# Fitting an antibody to a Streptomyces DUF6197 protein

A surface that mixes acidic side chains, greasy patches and exposed backbone is awkward to bind. Covering its hydrophobic parts is favorable, but any polar group that loses its water along the way needs a new partner. That was the problem posed by this site on a DUF6197 family protein from Streptomyces.

Target sequence: MPGTADILRTAAHHINAAGLNTGNQFIDPTTRSIDISAAIYVAAEVTCPNEFHTDELTSLEIIAASAPAMTAIRALSDSLDTGPCFTVIAPGHEVPDYIEHVSNWSATTPVFGDRPPNAAEVIGALLRAANLADTTSAVPQQRAA

Starting antibody Fv: VH: QVQLQESGPGLVKPSETLSLTCTVSGFSIGSYYYHWVRQAPGKGLEWLGVIDSGGTPYYNTPFTSRLTISVDTSKNQFSLKLSSVTAADTAVYYCARTGYTPIAHWGQGTLVTVSS VL: EIVLTQSPDFQSVTPKEKVTITCRASQSESYPMHWYQQKPDQSPKLLIKHASKLISGIPSRFSGSGSGTDFTLTINSLEAEDAATYYCQQVTPESDTFGQGTKLEIK

Modelled complex:
């Protein structure tokens, strides 16, 4: 059972091998390049659903149903300089949209930049998030007791 | 592939209860949120309510006294009952599903006419 | 509680023209806005989520923008198959609301 850091490192390897996809379909049906959230899912579940290149909306639901994938996606999301928007799934059920956050980050020009991140920068972000998951916990606030 | 299919009587008498069932195939029903949305002839979409995976419903305010949504996970079905119907309740009724996405999986819709 | 008001209610359009549909929320909230297309005798189809994210398989002539109370759906070279009714939707902690719809017809 892979830990969050291992999942993030394996996802970086998947992107390096397949190329980064920033389109709406999680795996590009022509180039076979892979979205960051899909790469994390494949690393976490050790399977690549056919829906990733045929059905965007079902793919989102498949990724969201994987607890280990979502833990790793949240870890990456928490390490970025921006934060997720919240989505309301139903009245009374508001959740942060971690999948949208990381996918939008990889596809969008930052406020103080001139282009979206390239594949190397995305891989770097995954590896930094993995290092944080291995070595960093919240610093205790109890400096006294 | 996710499919949703509405079923139930197409004709209901005024003052009686409208009862519909949505059958879900392709996925287990207990993992998602299930909605009823209706559309009166020539009119827009009207959200009626939702039931979560644990069986807890949430209703649109005008319907809270008349509407019951329930789930039967053993049959992979969820249901709608709308009591005390009038001609104003004549509509196409859609069942629909959300998970982490907006409503993207809709049934085909079934017309229910309220008439004596 | 939230009312979504679309404009126009109806528009007759010529192919290849740019079409803009607006959706105004009665309150300024940070909740997502979604757009749907409904053709006659069909279920609604999700086009755009979160104001501006185009769903895979939807033609690139569709785009969305906006924040706060004012949102737009744009069709940047209308095709005959785009004749349909368009709805905006917003889900809040208290409600799930659709706009009244905008019907587009081809001249």
């Amino acid at each position: 059972m892979p830990g969050t850091a291992d999942i993030l490192r394996t996802a970086a390897h998947h992107i390096n091998a397949a190329g980064l996809n920033t389109g709406n379909q999680f795996i590009d049906p022509t180039t076979r390049s892979i979205d960051i959230s899909a790469a994390i899912y494949v690393a976490a579940e050790v399977t690549c659903p056919n829906e990733f290149h045929t059905d965007e909306l079902t793919s989102l639901e498949i990724i969201a149903a994987s607890a280990p994938a979502m833990t790793a996606i949240r870890a990456l999301s928490d390490s970025l300089d921006t934060g997720p928007c919240f989505t309301v799934i139903a009245p009374g059920h508001e959740v942060p949209d971690y999948i949208e956050h990381v996918s939008n980050w990889s596809a969008t020009t930052p406020v103080f930049g001139d282009r979206p991140p390239n594949a190397a920068e995305v891989i770097g972000a995954l590896l930094r998030a993995a290092n944080l998951a291995d070595t960093t916990s919240a610093v205790p606030q109890q400096r006294a007791a | 592939q996710v499919q949703l299919q509405e079923s139930g009587p197409g004709l209901v008498k005024p003052s009686e209860t409208l009862s519909l069932t949505c059958t879900v195939s392709g996925f287990s029903i207990g993992s998602y949120y299930y909605h009823w949305v209706r559309q009166a002839p020539g009119k827009g979409l009207e959200w009626l309510g939702v039931i979560d995976s644990g069986g807890t419903p949430y209703y649109n305010t005008p319907f809270t006294s008349r509407l019951t949504i329930s789930v039967d996970t053993s049959k992979n079905q969820f249901s709608l009952k709308l009591s005390s119907v009038t001609a104003a309740d004549t509509a196409v009724y859609y069942c629909a599903r959300t998970g982490y996405t907006p409503i993207a999986h809709w049934g085909q819709g079934t017309l229910v006419t309220v008439s004596s | 509680e939230i009312v979504l008001t679309q404009s126009p209610d109806f528009q007759s359009v010529t192919p290849k023209e740019k079409v803009t549909i607006t959706c105004r929320a009665s309150q300024s909230e940070s909740y997502p806005m979604h757009w749907y297309q409904q053709k006659p005798d069909q279920s609604p189809k999700l086009l755009i989520k979160h104001a501006s994210k185009l769903i895979s398989g939807i033609p690139s002539r569709f785009s969305g923008s906006g924040s706060g109370t004012d949102f737009t759906l744009t069709i940047n070279s209308l095709e005959a198959e785009d004749a349909a009714t368009y709805y905006c939707q917003q889900v809040t902690p208290e409600s799930d609301t659709f706009g009244q719809g905008t019907k587009l017809e081809i001249k």

All structures and outcomes here were predicted by computer, not measured, and real binding may differ. Numbering runs sequentially along each chain and follows no antibody scheme. Antibody residues carry the label VH or VL, and unlabelled residues belong to the target.

One part of the site was helical, with Leu57 and Leu60 lying among Glu56 and Glu61. The other ran along a strand from Phe86 to Ala90, then turned through Pro91 and Gly92 to His93. The starting antibody spanned both. A script chose the mutations and built each mutant on the incumbent, the best design up to that point.

1. The first mutant carried glutamate in place of VH Asp52 in CDR-H2 and arginine in place of VL Leu54 in CDR-L2. The modelled interaction stayed about the same, and neither was kept. The aspartate had only grazed His93, and glutamate found no lasting partner. VL position 54 hydrogen-bonded to Asn24 through its backbone, which arginine did just as leucine had.

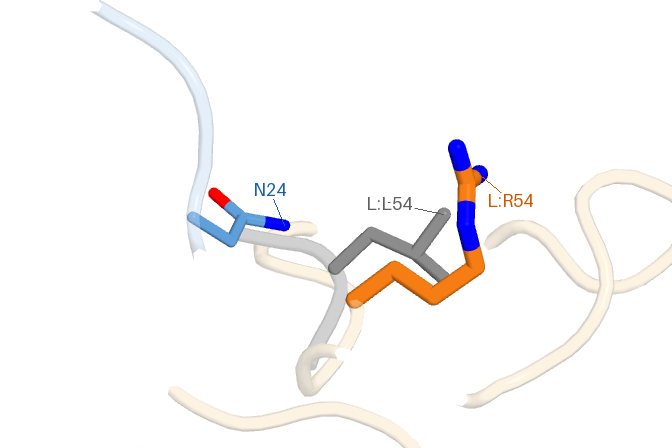
Arginine in place of VL Leu54 near target Asn24, with the old side chain in gray, the new one in orange and the target in blue. Only one of the repeated predictions is pictured each time, with dashes for its possible hydrogen bonds; the text goes by what most predictions agree on, which may be fewer bonds.

2. Methionine in place of VL Glu94, in CDR-L3, made no real difference to the modelled interaction. Both side chains merely brushed Pro91, suggesting that charge mattered little at this spot. A hydrogen bond appeared between VL Lys53 and Asn104, but the incumbent stayed.

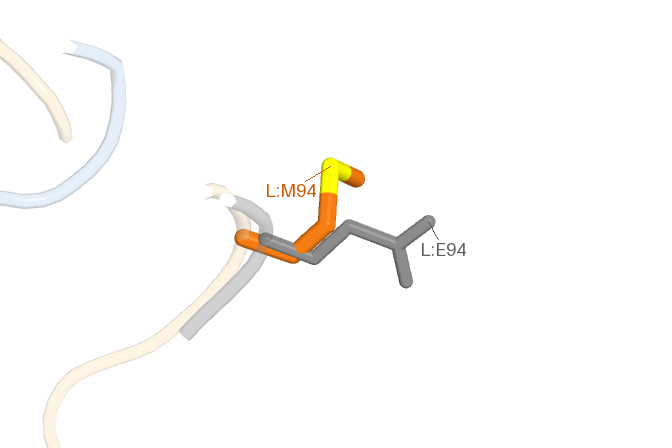
Methionine in place of VL Glu94, with no target residue near enough to be drawn.

3. With tyrosine in place of VH Asp52, the modelled interaction held level. The aromatic ring settled against nothing on the target, where aspartate had at least skimmed His93. Elsewhere, VH Tyr100 gained contact with Met70, while VH Thr98 lost its hydrogen bond to the Ile89 backbone. The mutation was dropped.

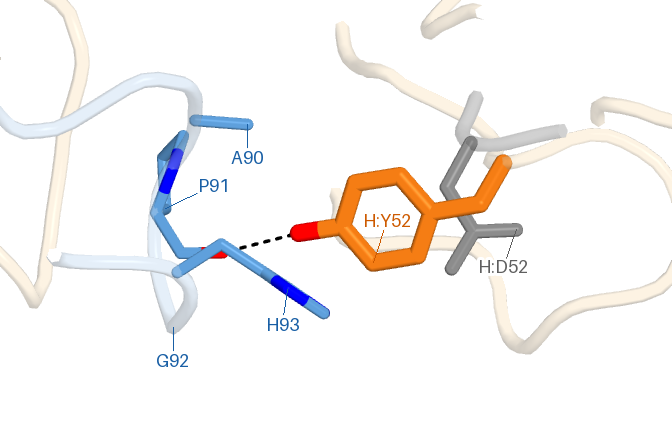
Tyrosine in place of VH Asp52, with target Ala90, Pro91, Gly92 and His93.

4. Arginine in place of VL Ser56, in CDR-L2, weakened the modelled interaction and was discarded. Serine had nestled against Gln25 and Glu56, hydrogen-bonding to the former and, through its own backbone, to the latter. Arginine may have been too long for that niche despite the nearby acids, but the mutant could not be placed reliably on the target, so this remains a guess.

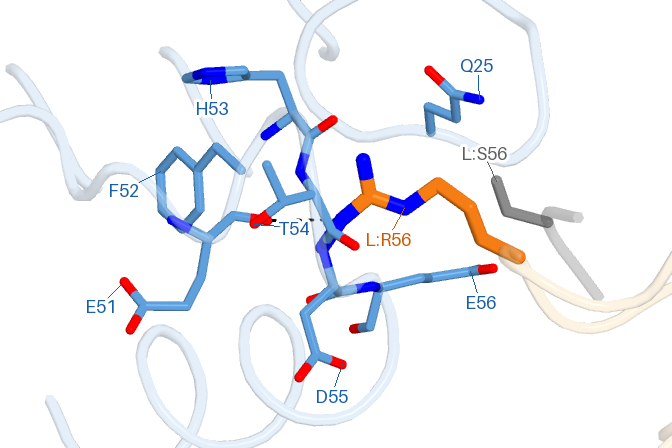
Arginine in place of VL Ser56, with target Gln25 and the stretch from Glu51 to Glu56.

5. This CDR-H2 mutant combined isoleucine in place of VH Val50 with tyrosine in place of VH Asp52. The modelled interaction was essentially unchanged, so the starting design remained the incumbent. Isoleucine rested on Ala90 as valine had, and tyrosine again lacked a steady partner. VH Tyr32 gained a hydrogen bond to the Glu61 backbone, while VH Tyr33 slipped off Ala90 and His93 and VH Thr98 lost its bond to Ile89.

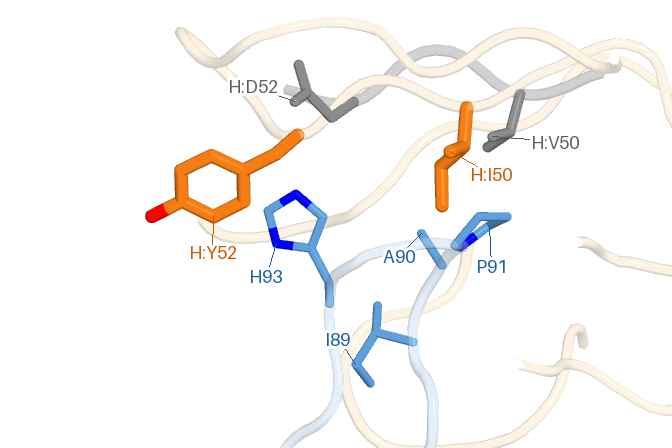
Isoleucine in place of VH Val50 and tyrosine in place of VH Asp52, with target Ile89, Ala90, Pro91 and His93.

6. Histidine in place of VH Thr101, in CDR-H3, came with leucine in place of VL Asp96, in CDR-L3. The modelled interaction got stronger, and this mutant became the incumbent. Histidine preserved threonine's contacts with Leu57 and Leu60 and its hydrogen bond to Glu61, and also lay against that glutamate. Leucine touched Ile89 and Pro91 only lightly, but it removed a charge that had sat against the nonpolar proline. Nearby, VH Tyr32 bonded to the Glu61 backbone and VH His105 met Thr58, though VH Thr98 lost its bond to Ile89. Fuller packing on the helix or a lower cost of shedding water could explain the gain, but neither mutation was tested alone.

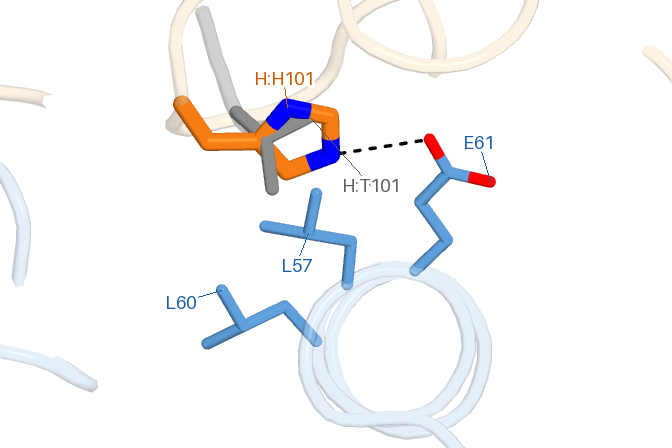
Histidine in place of VH Thr101, with target Leu57, Leu60 and Glu61.

7. Asparagine in place of VH Thr98, in CDR-H3, strengthened the modelled interaction and was carried forward. In the incumbent, threonine had simply leaned on Ile89, whereas asparagine hydrogen-bonded to that residue's backbone. Its amide reaches farther than threonine's hydroxyl, which probably made the bond easier to form. VL Val91 and VL Pro93 also closed onto Pro91 and Val88 respectively, although VH Val50 let go of Ala90.

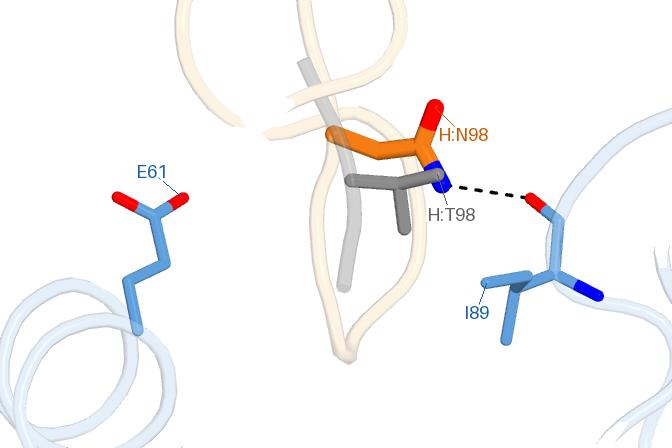
Asparagine in place of VH Thr98, with target Glu61 and Ile89.

8. Next came tyrosine in place of VH His101. The modelled interaction got weaker, so histidine stayed. Tyrosine still covered Leu57, Leu60 and Glu61 and still bonded to the glutamate, but it lacked the hydrogen bond that histidine by then made to the Leu57 backbone. The bond from VH His105 to Thr58 also disappeared. The smaller ring seemed to position its polar atoms better against this helix.

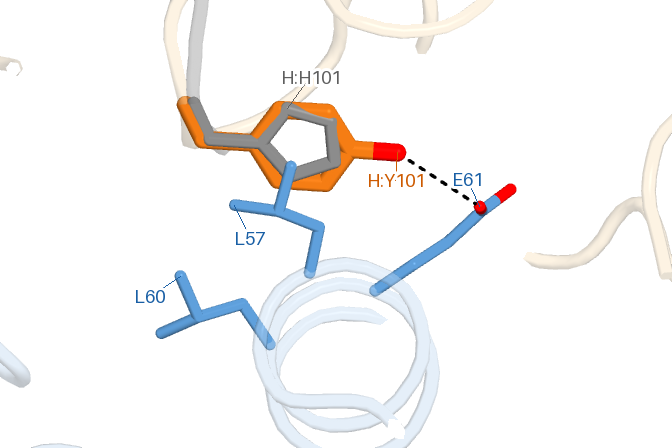
Tyrosine in place of VH His101, with target Leu57, Leu60 and Glu61.

9. Isoleucine in place of VL Leu96 left the modelled interaction much as it was, and leucine was retained. Leucine had by now settled onto Pro91, and isoleucine did the same, although VL Val91 lost its own contact there. The proline apparently accepted either shape of aliphatic neighbor.

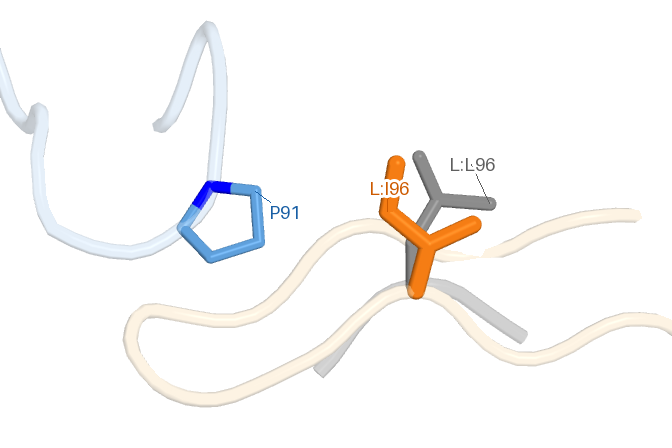
Isoleucine in place of VL Leu96, with target Pro91.

10. With leucine in place of VH Tyr33, in CDR-H1, the modelled interaction became weaker and the incumbent stood. Tyrosine had stretched across Ile89, Ala90 and His93, while leucine missed Ala90. VH Val50 picked up that alanine, but hydrogen bonds to Thr58 and the Gln25 backbone were lost elsewhere. A broad ring probably covered this patch better than a shorter, branched chain.

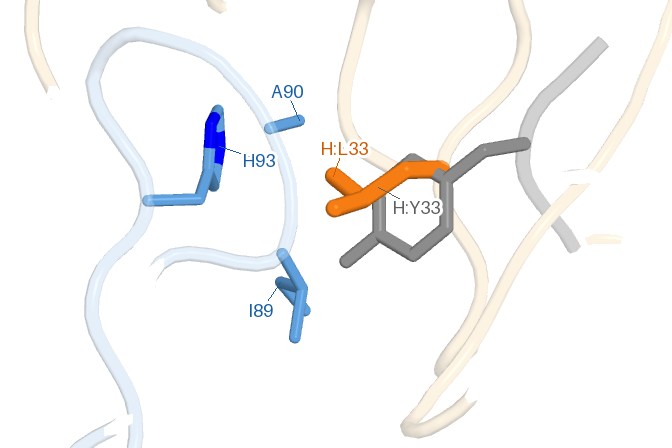
Leucine in place of VH Tyr33, with target Ile89, Ala90 and His93.

11. Valine in place of VL Ser95, in CDR-L3, had no clear effect on the modelled interaction and was not adopted. Both residues sat at the fringe of Pro91, so the added hydrophobic surface had little to cover. VH Tyr33 gained a hydrogen bond to His93, and VH His105 lost its bond to Thr58.

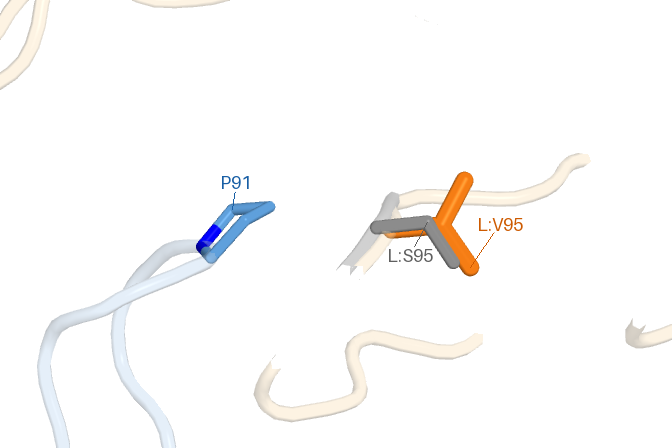
Valine in place of VL Ser95, with target Pro91.

12. Asparagine in place of VL Pro32, in CDR-L1, made the modelled interaction much stronger, giving a new incumbent. Proline had scarcely reached Thr87 and Val88. Asparagine fitted against both and hydrogen-bonded to the backbone of Phe86 and Val88, while neighboring VL Tyr31 came to lie along Cys85, Phe86 and Thr87. Proline cannot donate a hydrogen bond, whereas an amide can both donate and accept, which suits exposed strand backbone. Removing the rigid ring may also have let the loop adjust. These gains evidently outweighed the loss of VH contacts with Leu57, Ile62 and His93.

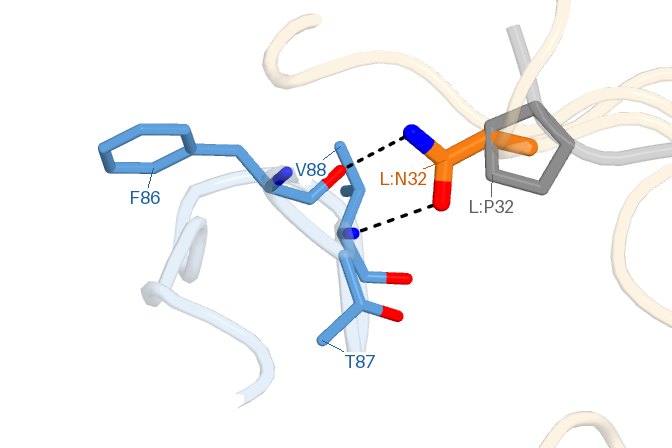
Asparagine in place of VL Pro32, with target Phe86, Thr87 and Val88.

13. Isoleucine in place of VH Phe27, in CDR-H1, was paired with methionine in place of VL Ser56. The modelled interaction weakened sharply, and both were rejected. Phenylalanine had rested on Thr58, but isoleucine managed only a glancing touch on Glu61. Methionine lay against Gln25, Thr54 and Glu56 and kept the backbone bond to Glu56, yet gave up serine's hydrogen bond to Gln25. VL Asn32 also lost its hold on Phe86 and Thr87. The damage could have come from either mutation or both.

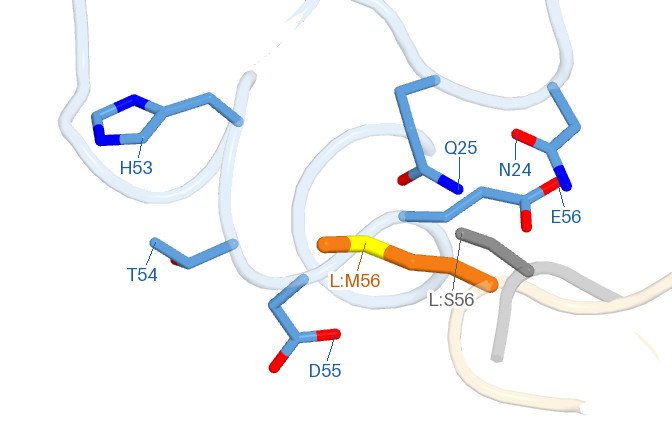
Methionine in place of VL Ser56, with target Asn24, Gln25 and His53 through Glu56.

14. Valine in place of VH Tyr33 produced a far weaker modelled interaction and was set aside. Valine still reached Ile89 and His93, but lost tyrosine's contact with Ala90 and the hydrogen bond it now made to His93. The antibody shifted on the target, and VH Phe27, VH Tyr32 and VH Tyr100 lost their respective contacts with Thr58, Glu61 and the Pro96 backbone. That suggested the large ring helped set the position of the whole VH domain.

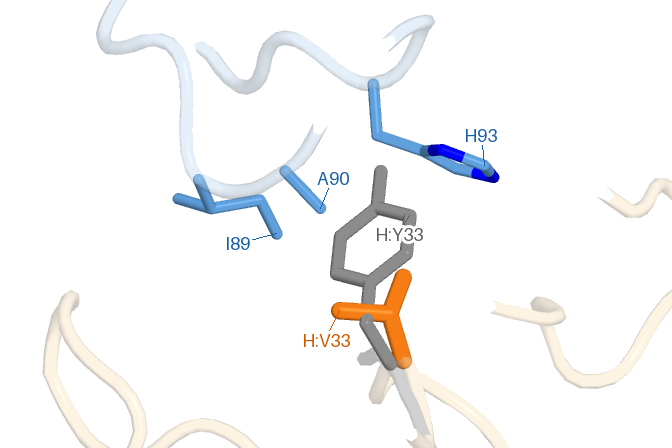
Valine in place of VH Tyr33, with target Ile89, Ala90 and His93 and the previous antibody superimposed on the new pose.

15. Glutamine in place of VH Tyr33 was tried alongside tyrosine in place of VL Lys49, a framework residue. The modelled interaction came out weaker, leaving the incumbent unchanged. Glutamine reproduced the contacts with Ile89, Ala90 and His93, hydrogen bond included, although the same contacts with Thr58, Glu61 and Pro96 fell away as with valine. In VL, salt bridges from lysine to Glu56 and Glu100 were traded for tyrosine packing against Leu57. Losing that charge pairing was a plausible cost, but its effect could not be separated from that of the missing VH ring.

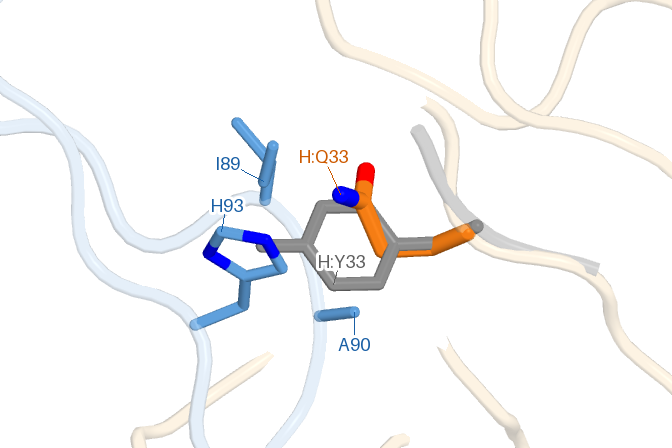
Glutamine in place of VH Tyr33, with target Ile89, Ala90 and His93 and the previous antibody superimposed on the new pose.

16. With leucine in place of VL Met33, in CDR-L1, the modelled interaction was neither clearly stronger nor weaker, and methionine stayed. Neither side chain engaged the target consistently. VH Phe27 came off Thr58 and VH Tyr100 off Asp97 without evident cost, a reminder that not every lost contact matters.

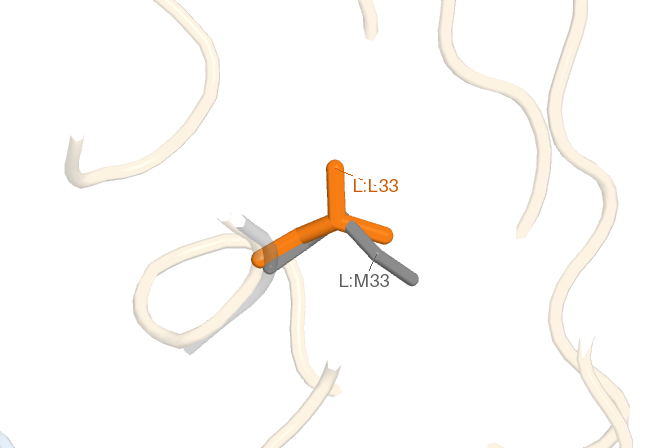
Leucine in place of VL Met33, with no target residue near enough to be drawn.

17. Isoleucine in place of VH Asn98 greatly weakened the modelled interaction and was not kept. With no polar group in its side chain, isoleucine could not replace the hydrogen bond to the Ile89 backbone, and it hardly met that residue at all. VH His101 also lost its bond to Glu61, which VH His105 took up, and VH Tyr33 left Ala90. Threonine had earlier lost the Ile89 bond without obvious harm, so the size of this drop probably also reflected a bulky, nonpolar group unsettling its neighbors.

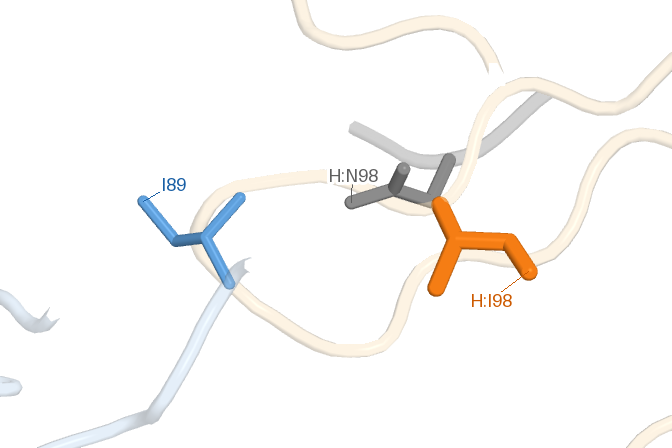
Isoleucine in place of VH Asn98, with target Ile89.

The best design overall was mutant 12, with a confidently predicted interface and a modelled interaction far stronger than at the start. It carried asparagine in place of VH Thr98, histidine in place of VH Thr101, asparagine in place of VL Pro32 and leucine in place of VL Asp96.

Final antibody Fv: VH: QVQLQESGPGLVKPSETLSLTCTVSGFSIGSYYYHWVRQAPGKGLEWLGVIDSGGTPYYNTPFTSRLTISVDTSKNQFSLKLSSVTAADTAVYYCARNGYHPIAHWGQGTLVTVSS VL: EIVLTQSPDFQSVTPKEKVTITCRASQSESYNMHWYQQKPDQSPKLLIKHASKLISGIPSRFSGSGSGTDFTLTINSLEAEDAATYYCQQVTPESLTFGQGTKLEIK

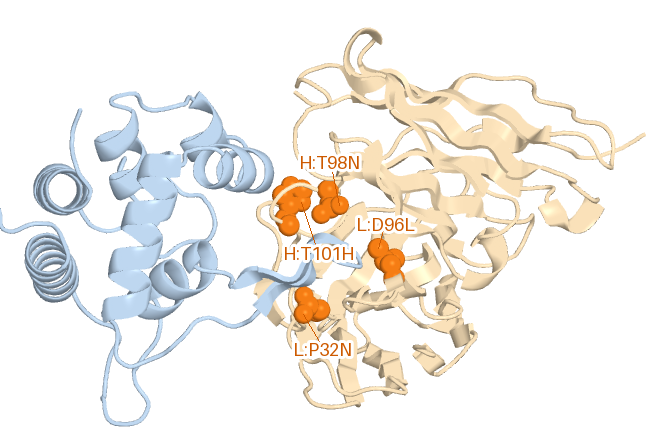
The whole final complex, with the target in pale blue, the antibody in pale orange and the side chains that differ from the start as orange spheres.

What the predictions favored most clearly on this target was a compact amide facing the strand backbone: VL Asn32 for Phe86 and Val88, and VH Asn98 for Ile89. Around those bonds, the preferred design had aromatic cover from VL Tyr31 and especially VH Tyr33, which spanned Ile89, Ala90 and His93. Pro91 sat among VH Trp47, VH Tyr58, VL Val91 and VL position 96, where leucine and isoleucine served about equally.

On the helical side, the predictions favored polar and positive partners for the acids. VH His101 and VH Arg97 met Glu61, VL Lys49 paired with Glu56 and Glu100, and the small VL Ser56 fitted beside Gln25 and Glu56.

The predictions argued against smaller aliphatic residues at VH 33, isoleucine at VH 98 and tyrosine at VH 101. With less certainty, they also disfavored long side chains at VL 56 and the replacement of VH Phe27 or VL Lys49. Mutations at VH 52 and at VL 33, 54, 94 and 95 offered little. The best predicted binder kept the target's hydrophobic patches covered while giving its backbone and glutamates well-placed polar partners.